# A nanobody against the Marispirochaeta ribonuclease P protein

A phenylalanine on a helix of the target sits among several hydrophobic side chains of the starting nanobody, with arginines around the edges of the site. The target is the Marispirochaeta protein component of ribonuclease P, the enzyme that trims the 5′ ends of precursor tRNAs. All structures and effects on binding here are computed, not measured, and reflect how a prediction judges each interface.

Target sequence: MRKSPTSLSRDERLRRRGDITSLFAAGKSVSGGALRLVYRSNGSDTSRLLVTLRRKFGTAVERNRARRLVKEAYRIQKSNIRSGYDIGFVVYQKSMSYTETAEAMLSLLKRAGLYEN

Starting nanobody: QVQLVESGGALVQPGGSLRLSCAASGFESEPFVSRWYRQAPGKEREWVAGMLPSLNMASYEDSVKGRFTISRDDARNTVYLQMNSLKPEDTAVYYCNVLGGGEYWGQGTQVTVSS

Here is the predicted structure of the unmutated complex.
């Protein structure tokens, strides 16, 4: 089955436990309250995304919605996001709209210097 | 009010061992990641080790791998850095760092490795 043009490829997803640990253990962090961005240079040409949630975030439905919104906001902006980074978002606030999610994400990416004009 | 207090720094001979502690208090939510940094005189602060309690996994800077171990005692809300086979180049102020609802730093504890 083909993915849509905006979907993340397998190479754009941060999945290995060791890589996830390294990102959070050593990465730089910025927070806007509703979202936290953690990021670290990865030495490749491809940025990789992880979306995670604070502990006890909510129900399975709420968790799946939050992950989908952040992934969707990332996909739409990814052509403007600097390559070569492992990028993690931690979601703290439930019930954000798509617009709120996208605005929070953009603000964090600019503060981290990961957003290209 | 979130507070991190490091302790355990001392003067020790090369080859010796120390265990640093970072006692945490005042957190409203569970810390997401705990880390240790160090700063030698005249140098920038550098990352040493970190752990994610949720994955029960740790990561280390290359020069300390196999010598340093980060660990956590949940009951005491305390993070440790066990430092073995200490070298003069490990001399630094060691800082505890926690990512939780915000990012928090301790005041530091001095480790000096000298004969």
């Amino acid at each position: 089955m083909r993915k849509s043009p905006t979907s993340l490829s397998r190479d754009e997803r941060l999945r290995r436990r060791g890589d996830i640990t390294s990102l959070f253990a050593a990465g730089k962090s910025v927070s806007g309250g509703a979202l936290r961005l953690v990021y670290r240079s990865n030495g490749s040409d491809t940025s990789r995304l992880l979306v995670t949630l604070r502990r006890k975030f909510g129900t399975a439905v709420e968790r799946n919605r939050a992950r989908r919104l952040v992934k969707e906001a990332y996909r739409i902006q990814k052509s403007n996001i600097r390559s070569g980074y492992d990028i993690g978002f931690v979601v703290y606030q439930k019930s954000m709209s798509y617009t709120e999610t996208a605005e929070a994400m953009l603000s964090l990416l600019k503060r981290a210097g990961l957003y290209e004009n | 009010q979130v507070q991190l207090v490091e302790s355990g720094g001392a003067l020790v001979q090369p080859g010796g061992s120390l265990r640093l502690s970072c006692a945490a208090s005042g957190f409203e939510s569970e810390p997401f990641v705990s880390r240790w940094y160090r700063q030698a005189p005249g140098k920038e602060r550098e990352w040493v080790a970190g752990m994610l309690p949720s994955l029960n996994m740790a990561s280390y800077e290359d020069s300390v791998k196999g010598r340093f171990t980060i660990s956590r005692d949940d009951a005491r809300n305390t993070v440790y850095l066990q430092m073995n086979s200490l070298k003069p180049e490990d001399t630094a102020v060691y800082y505890c760092n926690v990512l939780g609802g915000g990012e928090y730093w301790g005041q530091g504890t001095q480790v000096t490795v000298s004969s």

Numbering is sequential along each chain and follows no antibody scheme. The binder's F32, V33 and L52 surround that phenylalanine, target F24, while its R35 and W47 hydrogen-bond to target backbone near the end of the helix. Each variant is built on the current lead, initially this starting design.

## L to Y at 52, L to Y at 99

Here L to Y at both positions 52 and 99 sharply lowers predicted binding. In the lead, L52 in CDR2 rests against target T21 and F24, and L99 in CDR3 against target S29. The tyrosines may crowd these surfaces, but the variant has no reliable pose to show it.

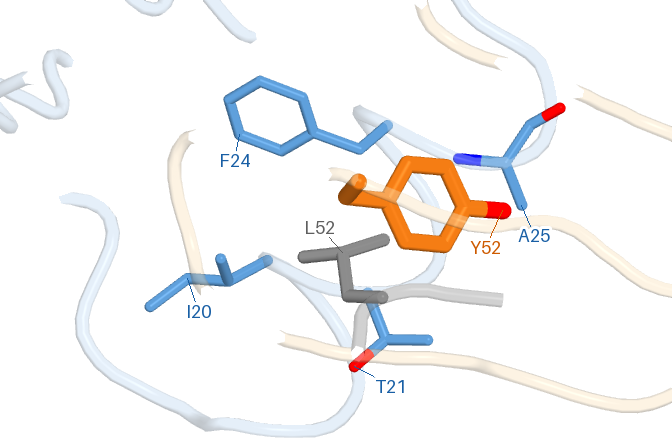
L to Y at position 52 near target T21 and F24, with the old side chain gray, the new one orange and target residues blue. Here and below, any dashes link polar atoms that lie close in one sampled model; a bond that most other predictions lack is treated as absent in the text.

## L to V at 99

The variant with L to V at position 99, set against the current lead, is predicted to be a much weaker binder. It cannot be placed with confidence. Valine is shorter and branches closer to the backbone, so leucine's contact with target S29 probably depends on reach or shape.

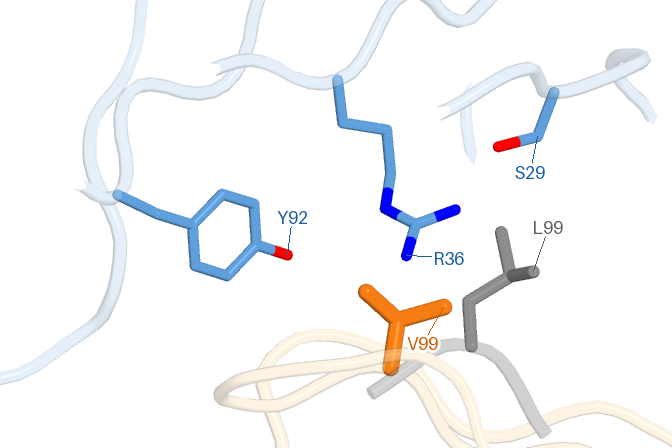
L to V at position 99, with target S29, R36 and Y92.

## F to M at 32, L to S at 52

If F to M at position 32 and L to S at position 52 are tested together, they should come out behind the lead. Both original residues contact target F24, and F32 in CDR1 also meets target V90. The new pose is uncertain, but losing a ring and a leucine plausibly thins this hydrophobic cluster.

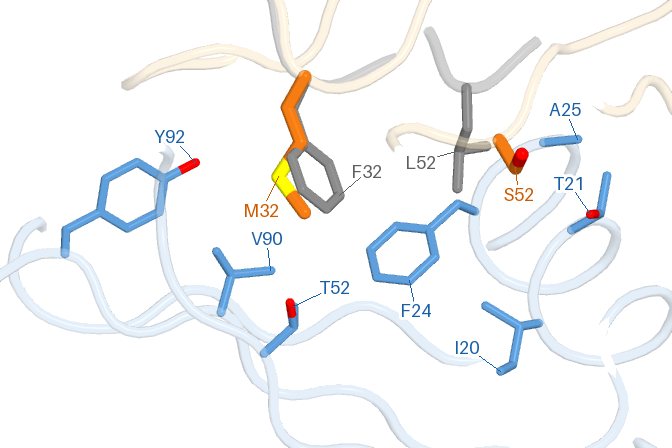
F to M at position 32 and L to S at position 52, around target F24 and V90.

## L to S at 52, G to W at 101

Here L to S at position 52 with G to W at position 101 greatly reduces modelled binding. No dependable pose emerges. Serine could give up leucine's packing on the helix, while tryptophan adds bulk where CDR3 only grazes target R36.

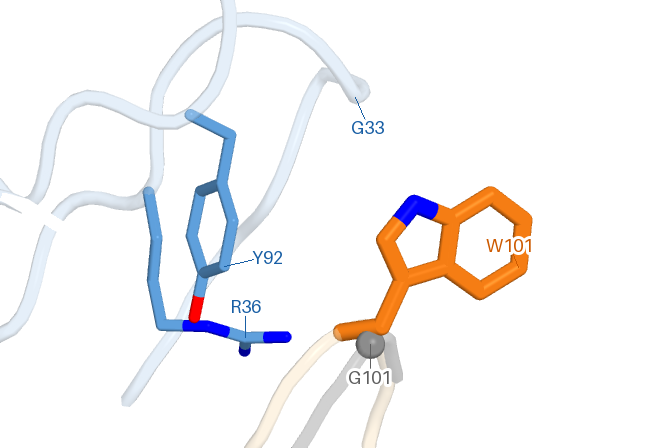
G to W at position 101, overlaid on the earlier pose beside target G33, R36 and Y92.

## M to Y at 57, E to N at 103

With M to Y at position 57 and E to N at position 103, the variant is a far weaker predicted binder than the lead. Flexible M57 in CDR2 fits against target R17 and T21, where a rigid ring may not. E103 only brushes target S29 and R36, though its charge could matter. The variant's placement is unresolved.

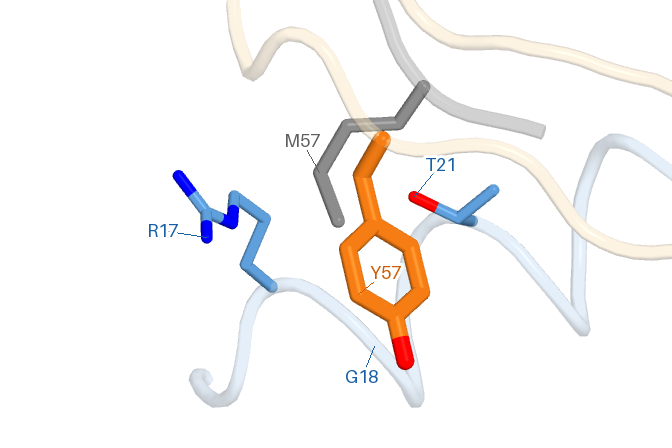
M to Y at position 57, beside target R17, G18 and T21.

## R to F at 35, G to Y at 100

If tested, R to F at position 35 with G to Y at position 100 should fall far behind the lead. R35 lies against target A25 and hydrogen-bonds to the backbone of target G27, a bond phenylalanine's ring cannot make. The backbone of G100 bonds to target Y92. Without a trustworthy pose, that bond's fate is unknown.

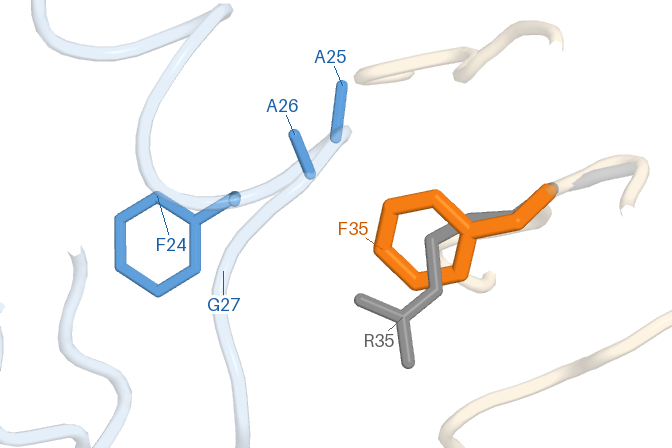
R to F at position 35, overlaid on the earlier pose near target A25 and G27.

## R to Y at 35, G to M at 100

Here R to Y at position 35 with G to M at position 100 steeply lowers expected binding. Again no clear pose appears. Tyrosine can donate a hydrogen bond but may lack arginine's geometry for reaching target G27, and methionine may restrict the loop near target Y92.

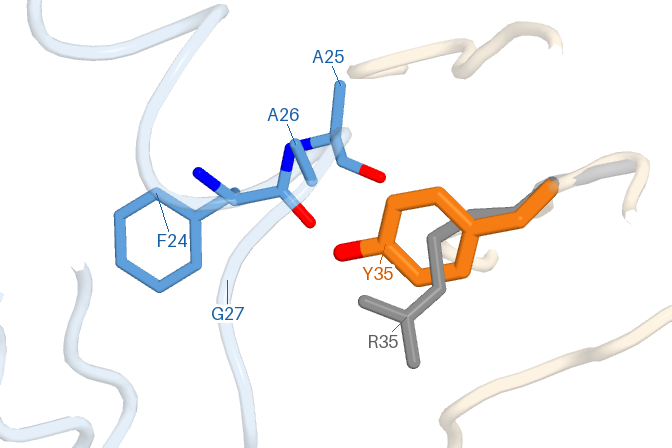
R to Y at position 35, superimposed on the earlier pose beside target F24 through G27.

## E to D at 30, P to F at 53

The variant with E to D at position 30 and P to F at position 53 is predicted to be a much stronger binder than the lead. D30 in CDR1 keeps glutamate's packing and salt bridge with target R55 on a shorter side chain. Position 53 makes no steady target contact before or after, but neighboring L52 gains target I20. Removing proline may let CDR2 settle differently, though neither substitution is isolated. Both carry forward.

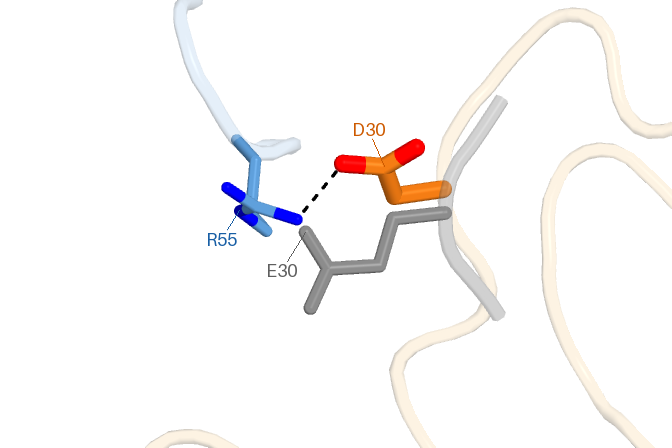
E to D at position 30, beside target R55.

## D to F at 30, L to G at 99

If D to F at position 30 and L to G at position 99 are tested, they should trail the new lead badly. The pair removes both the charge that pairs with target R55 and the side chain that meets target S29. Either loss could explain why the complex is poorly defined.

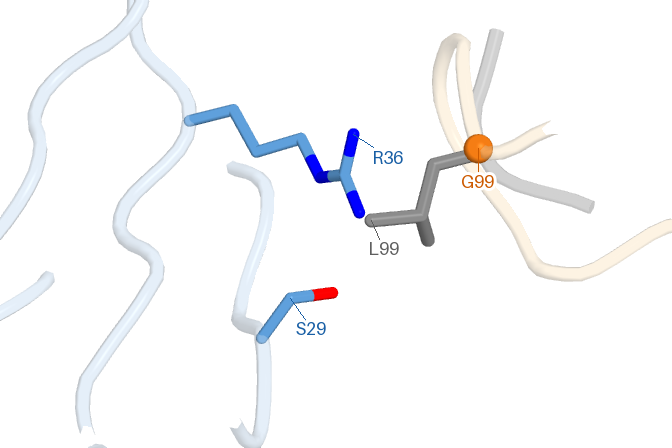
L to G at position 99, near target S29 and R36.

## L to E at 99, G to A at 102

Here L to E at position 99 with G to A at position 102 strongly lowers computed binding. E99 trades leucine's packing on target S29 for a hydrogen bond and forms a salt bridge with target R36. However, position 102 loses its backbone bond to that arginine, and binder R35 loses its bond to target G27. The new charge pair apparently cannot offset these losses.

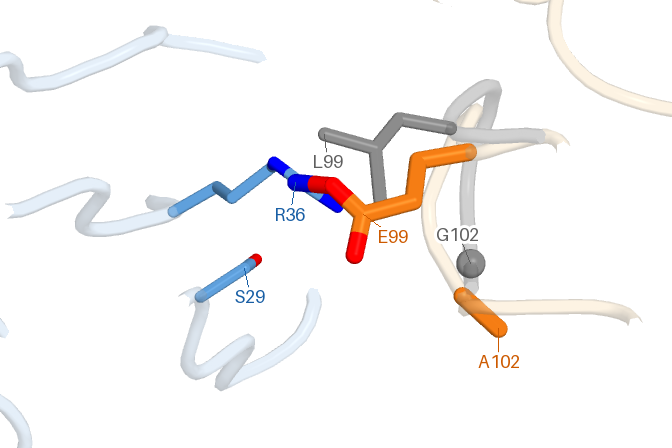
L to E at position 99 and G to A at position 102, with target S29 and R36.

## L to Y at 52, S to R at 59

Set against the lead, the variant with L to Y at position 52 and S to R at position 59 is a weaker predicted binder. Y52 retains target I20, T21 and F24. Where serine only skims the helix, R59 presses against target G18, T21, S22 and A25, hydrogen-bonding to S22 and the G18 backbone. These richer contacts do not explain the decline.

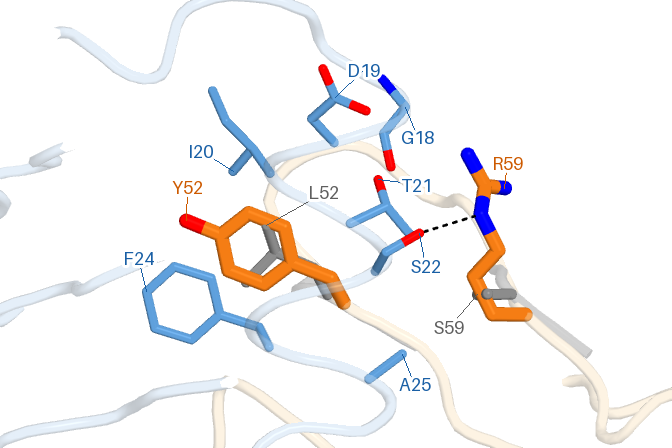
S to R at position 59 and L to Y at position 52, along target G18, T21, S22 and F24.

## L to D at 99, G to R at 102

If tested, L to D at position 99 with G to R at position 102 should finish far behind the lead. No convincing pose is found. Aspartate may be a poor substitute for leucine against target S29, and arginine brings positive charge to a position whose backbone had bonded to the similarly charged target R36.

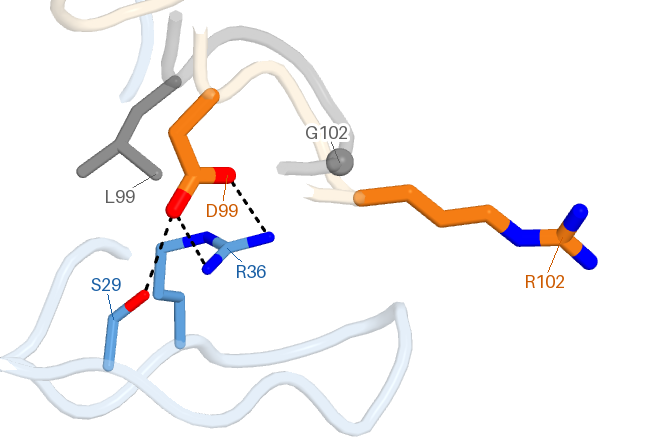
L to D at position 99 and G to R at position 102, near target S29 and R36.

## G to T at 50, L to Y at 52

Here G to T at position 50 with L to Y at position 52 cuts predicted binding severely. G50 lightly touches target A25, beside the patch that L52 covers. Enlarging both residues may leave too little room for the helix, although the variant's orientation is too uncertain to confirm this.

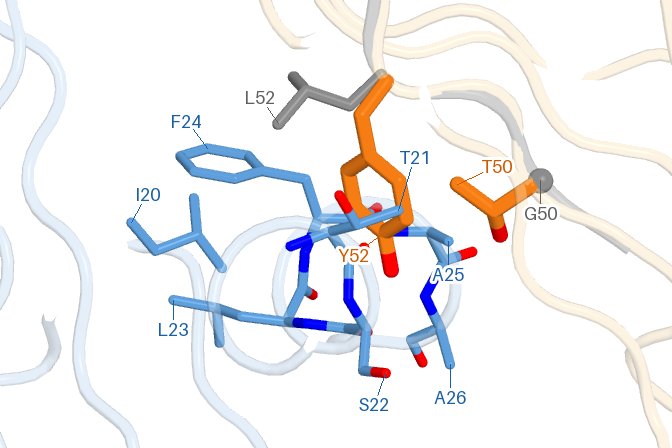
G to T at position 50 and L to Y at position 52, overlaid on the earlier pose along target I20 through A26.

## L to F at 55

The variant with L to F at position 55 is modelled as a stronger binder than the current lead. F55 in CDR2 keeps leucine's packing against target R17 and I20 but loses the backbone hydrogen bond to R17. A broad ring probably covers the isoleucine and the arginine's long side chain better. This single substitution carries forward.

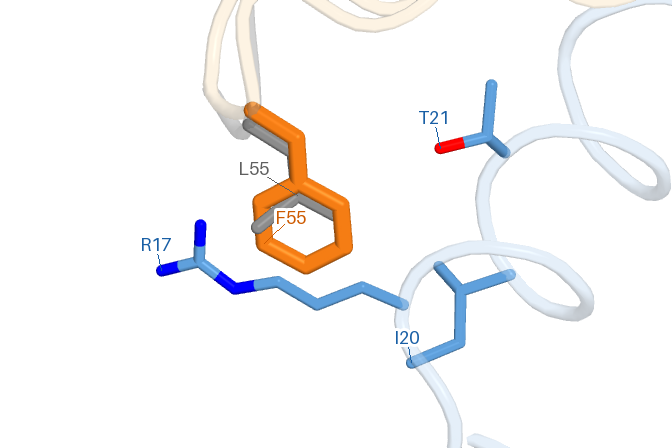
L to F at position 55, with target R17, I20 and T21.

## F to A at 55, G to Q at 101

If F to A at position 55 and G to Q at position 101 are tested, they should land far below the new lead. A55 regains the backbone bond to target R17 but gives up packing on R17 and I20. Q101 keeps the backbone bond that G101 now makes to target R36, adding another, plus packing, at target Y92. The lost ring is a likely cost, though replacing glycine may also hurt.

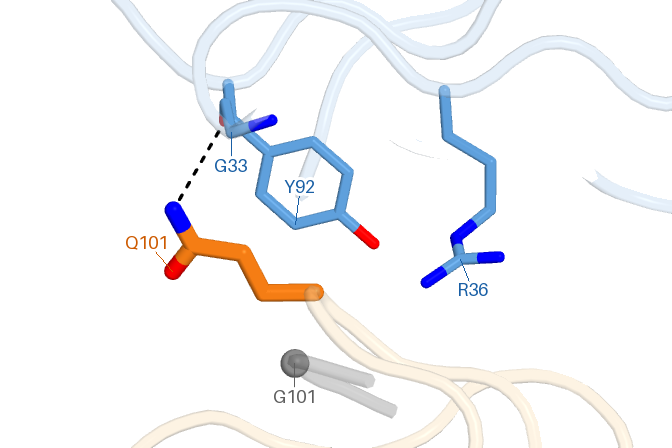
G to Q at position 101, near target G33, R36 and Y92.

## L to I at 52, G to E at 101

Here L to I at position 52 with G to E at position 101 greatly weakens predicted binding. I52 holds target T21 and F24 but loses I20, perhaps because it branches differently. E101 loses the backbone bond to target R36 and forms no lasting contact, despite its complementary charge. Binder L99 gains packing on that arginine, apparently too little to compensate.

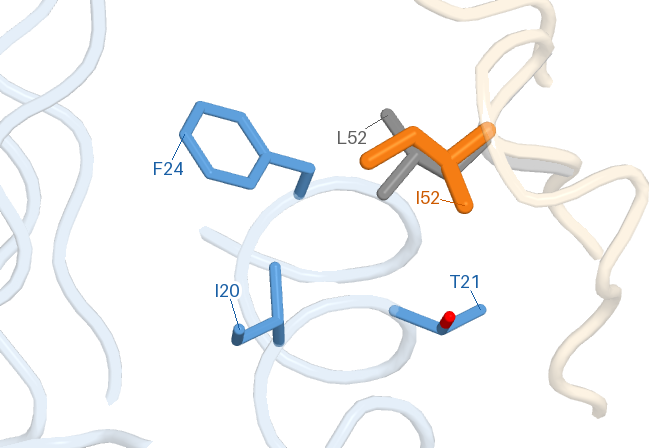
L to I at position 52, against target I20, T21 and F24.

## M to P at 51, L to V at 52

The variant with M to P at position 51 and L to V at position 52 is expected to bind far more weakly than the lead. Its docking is unreliable. M51 scarcely reaches target A25, so proline may act by distorting the binder's backbone, while valine may be too short to span target I20, T21 and F24.

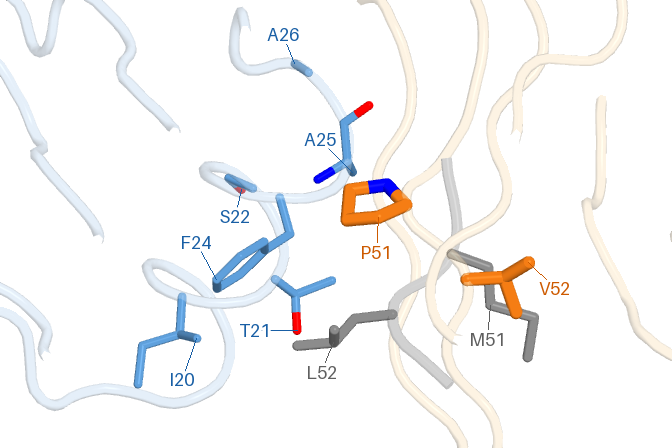
M to P at position 51 and L to V at position 52, laid onto the earlier pose near target I20, F24 and A25.

## L to Y at 52, S to R at 54

If tested, L to Y at position 52 with S to R at position 54 should come out ahead of the lead. Y52 preserves the contacts with target I20, T21 and F24. Where serine has no steady partner, binder R54 hydrogen-bonds to target T52 and the backbone of target L53. Binder R35 also gains a bond to the target A25 backbone. Arginine's reach to the strand plausibly helps, but its effect cannot be separated from tyrosine's. Both substitutions are kept.

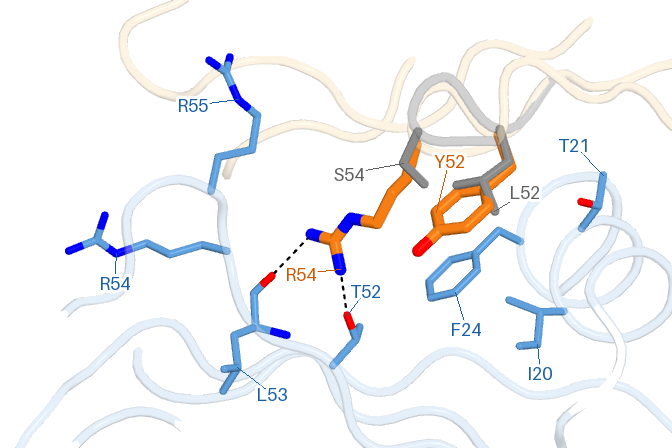
L to Y at position 52 and S to R at position 54, with target I20, F24, T52 and L53.

## The resulting design and what the target favors

The best design combines E to D at position 30, L to Y at 52, P to F at 53, S to R at 54 and L to F at 55. It is predicted to bind far better than the start, with a confidently modelled interface.

Final nanobody: QVQLVESGGALVQPGGSLRLSCAASGFESDPFVSRWYRQAPGKEREWVAGMYFRFNMASYEDSVKGRFTISRDDARNTVYLQMNSLKPEDTAVYYCNVLGGGEYWGQGTQVTVSS

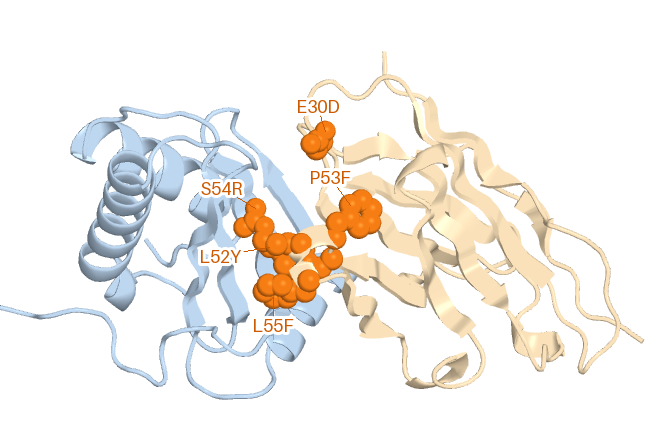
The final complex, with the target pale blue, the binder pale orange and side chains that differ from the start as orange spheres.

The predictions favor hydrophobic cover over the target helix. Binder F32, V33 and Y52 enclose target F24, while aromatic F55 and flexible M57 extend the cover across target R17, I20 and T21. Position 52 accommodates leucine or, depending on the accompanying substitution, tyrosine. Serine, valine and isoleucine there appear only in losing pairs.

Around this core, the favored polar anchors are an acid at position 30 for target R55, arginine at 54 for the strand at target T52 and L53, and binder R35 and W47 for the backbone at the helix end. In CDR3, the predictions favor leucine at 99 against target S29, where even valine is costly, and glycines at 100 through 102.

They discourage replacing those glycines, putting aromatics at 30, 35 or 57, and introducing threonine at 50 or proline at 51, although each of these warnings rests on paired substitutions. Extra contacts alone are a poor guide, since several variants add hydrogen bonds or a salt bridge and still lose predicted binding.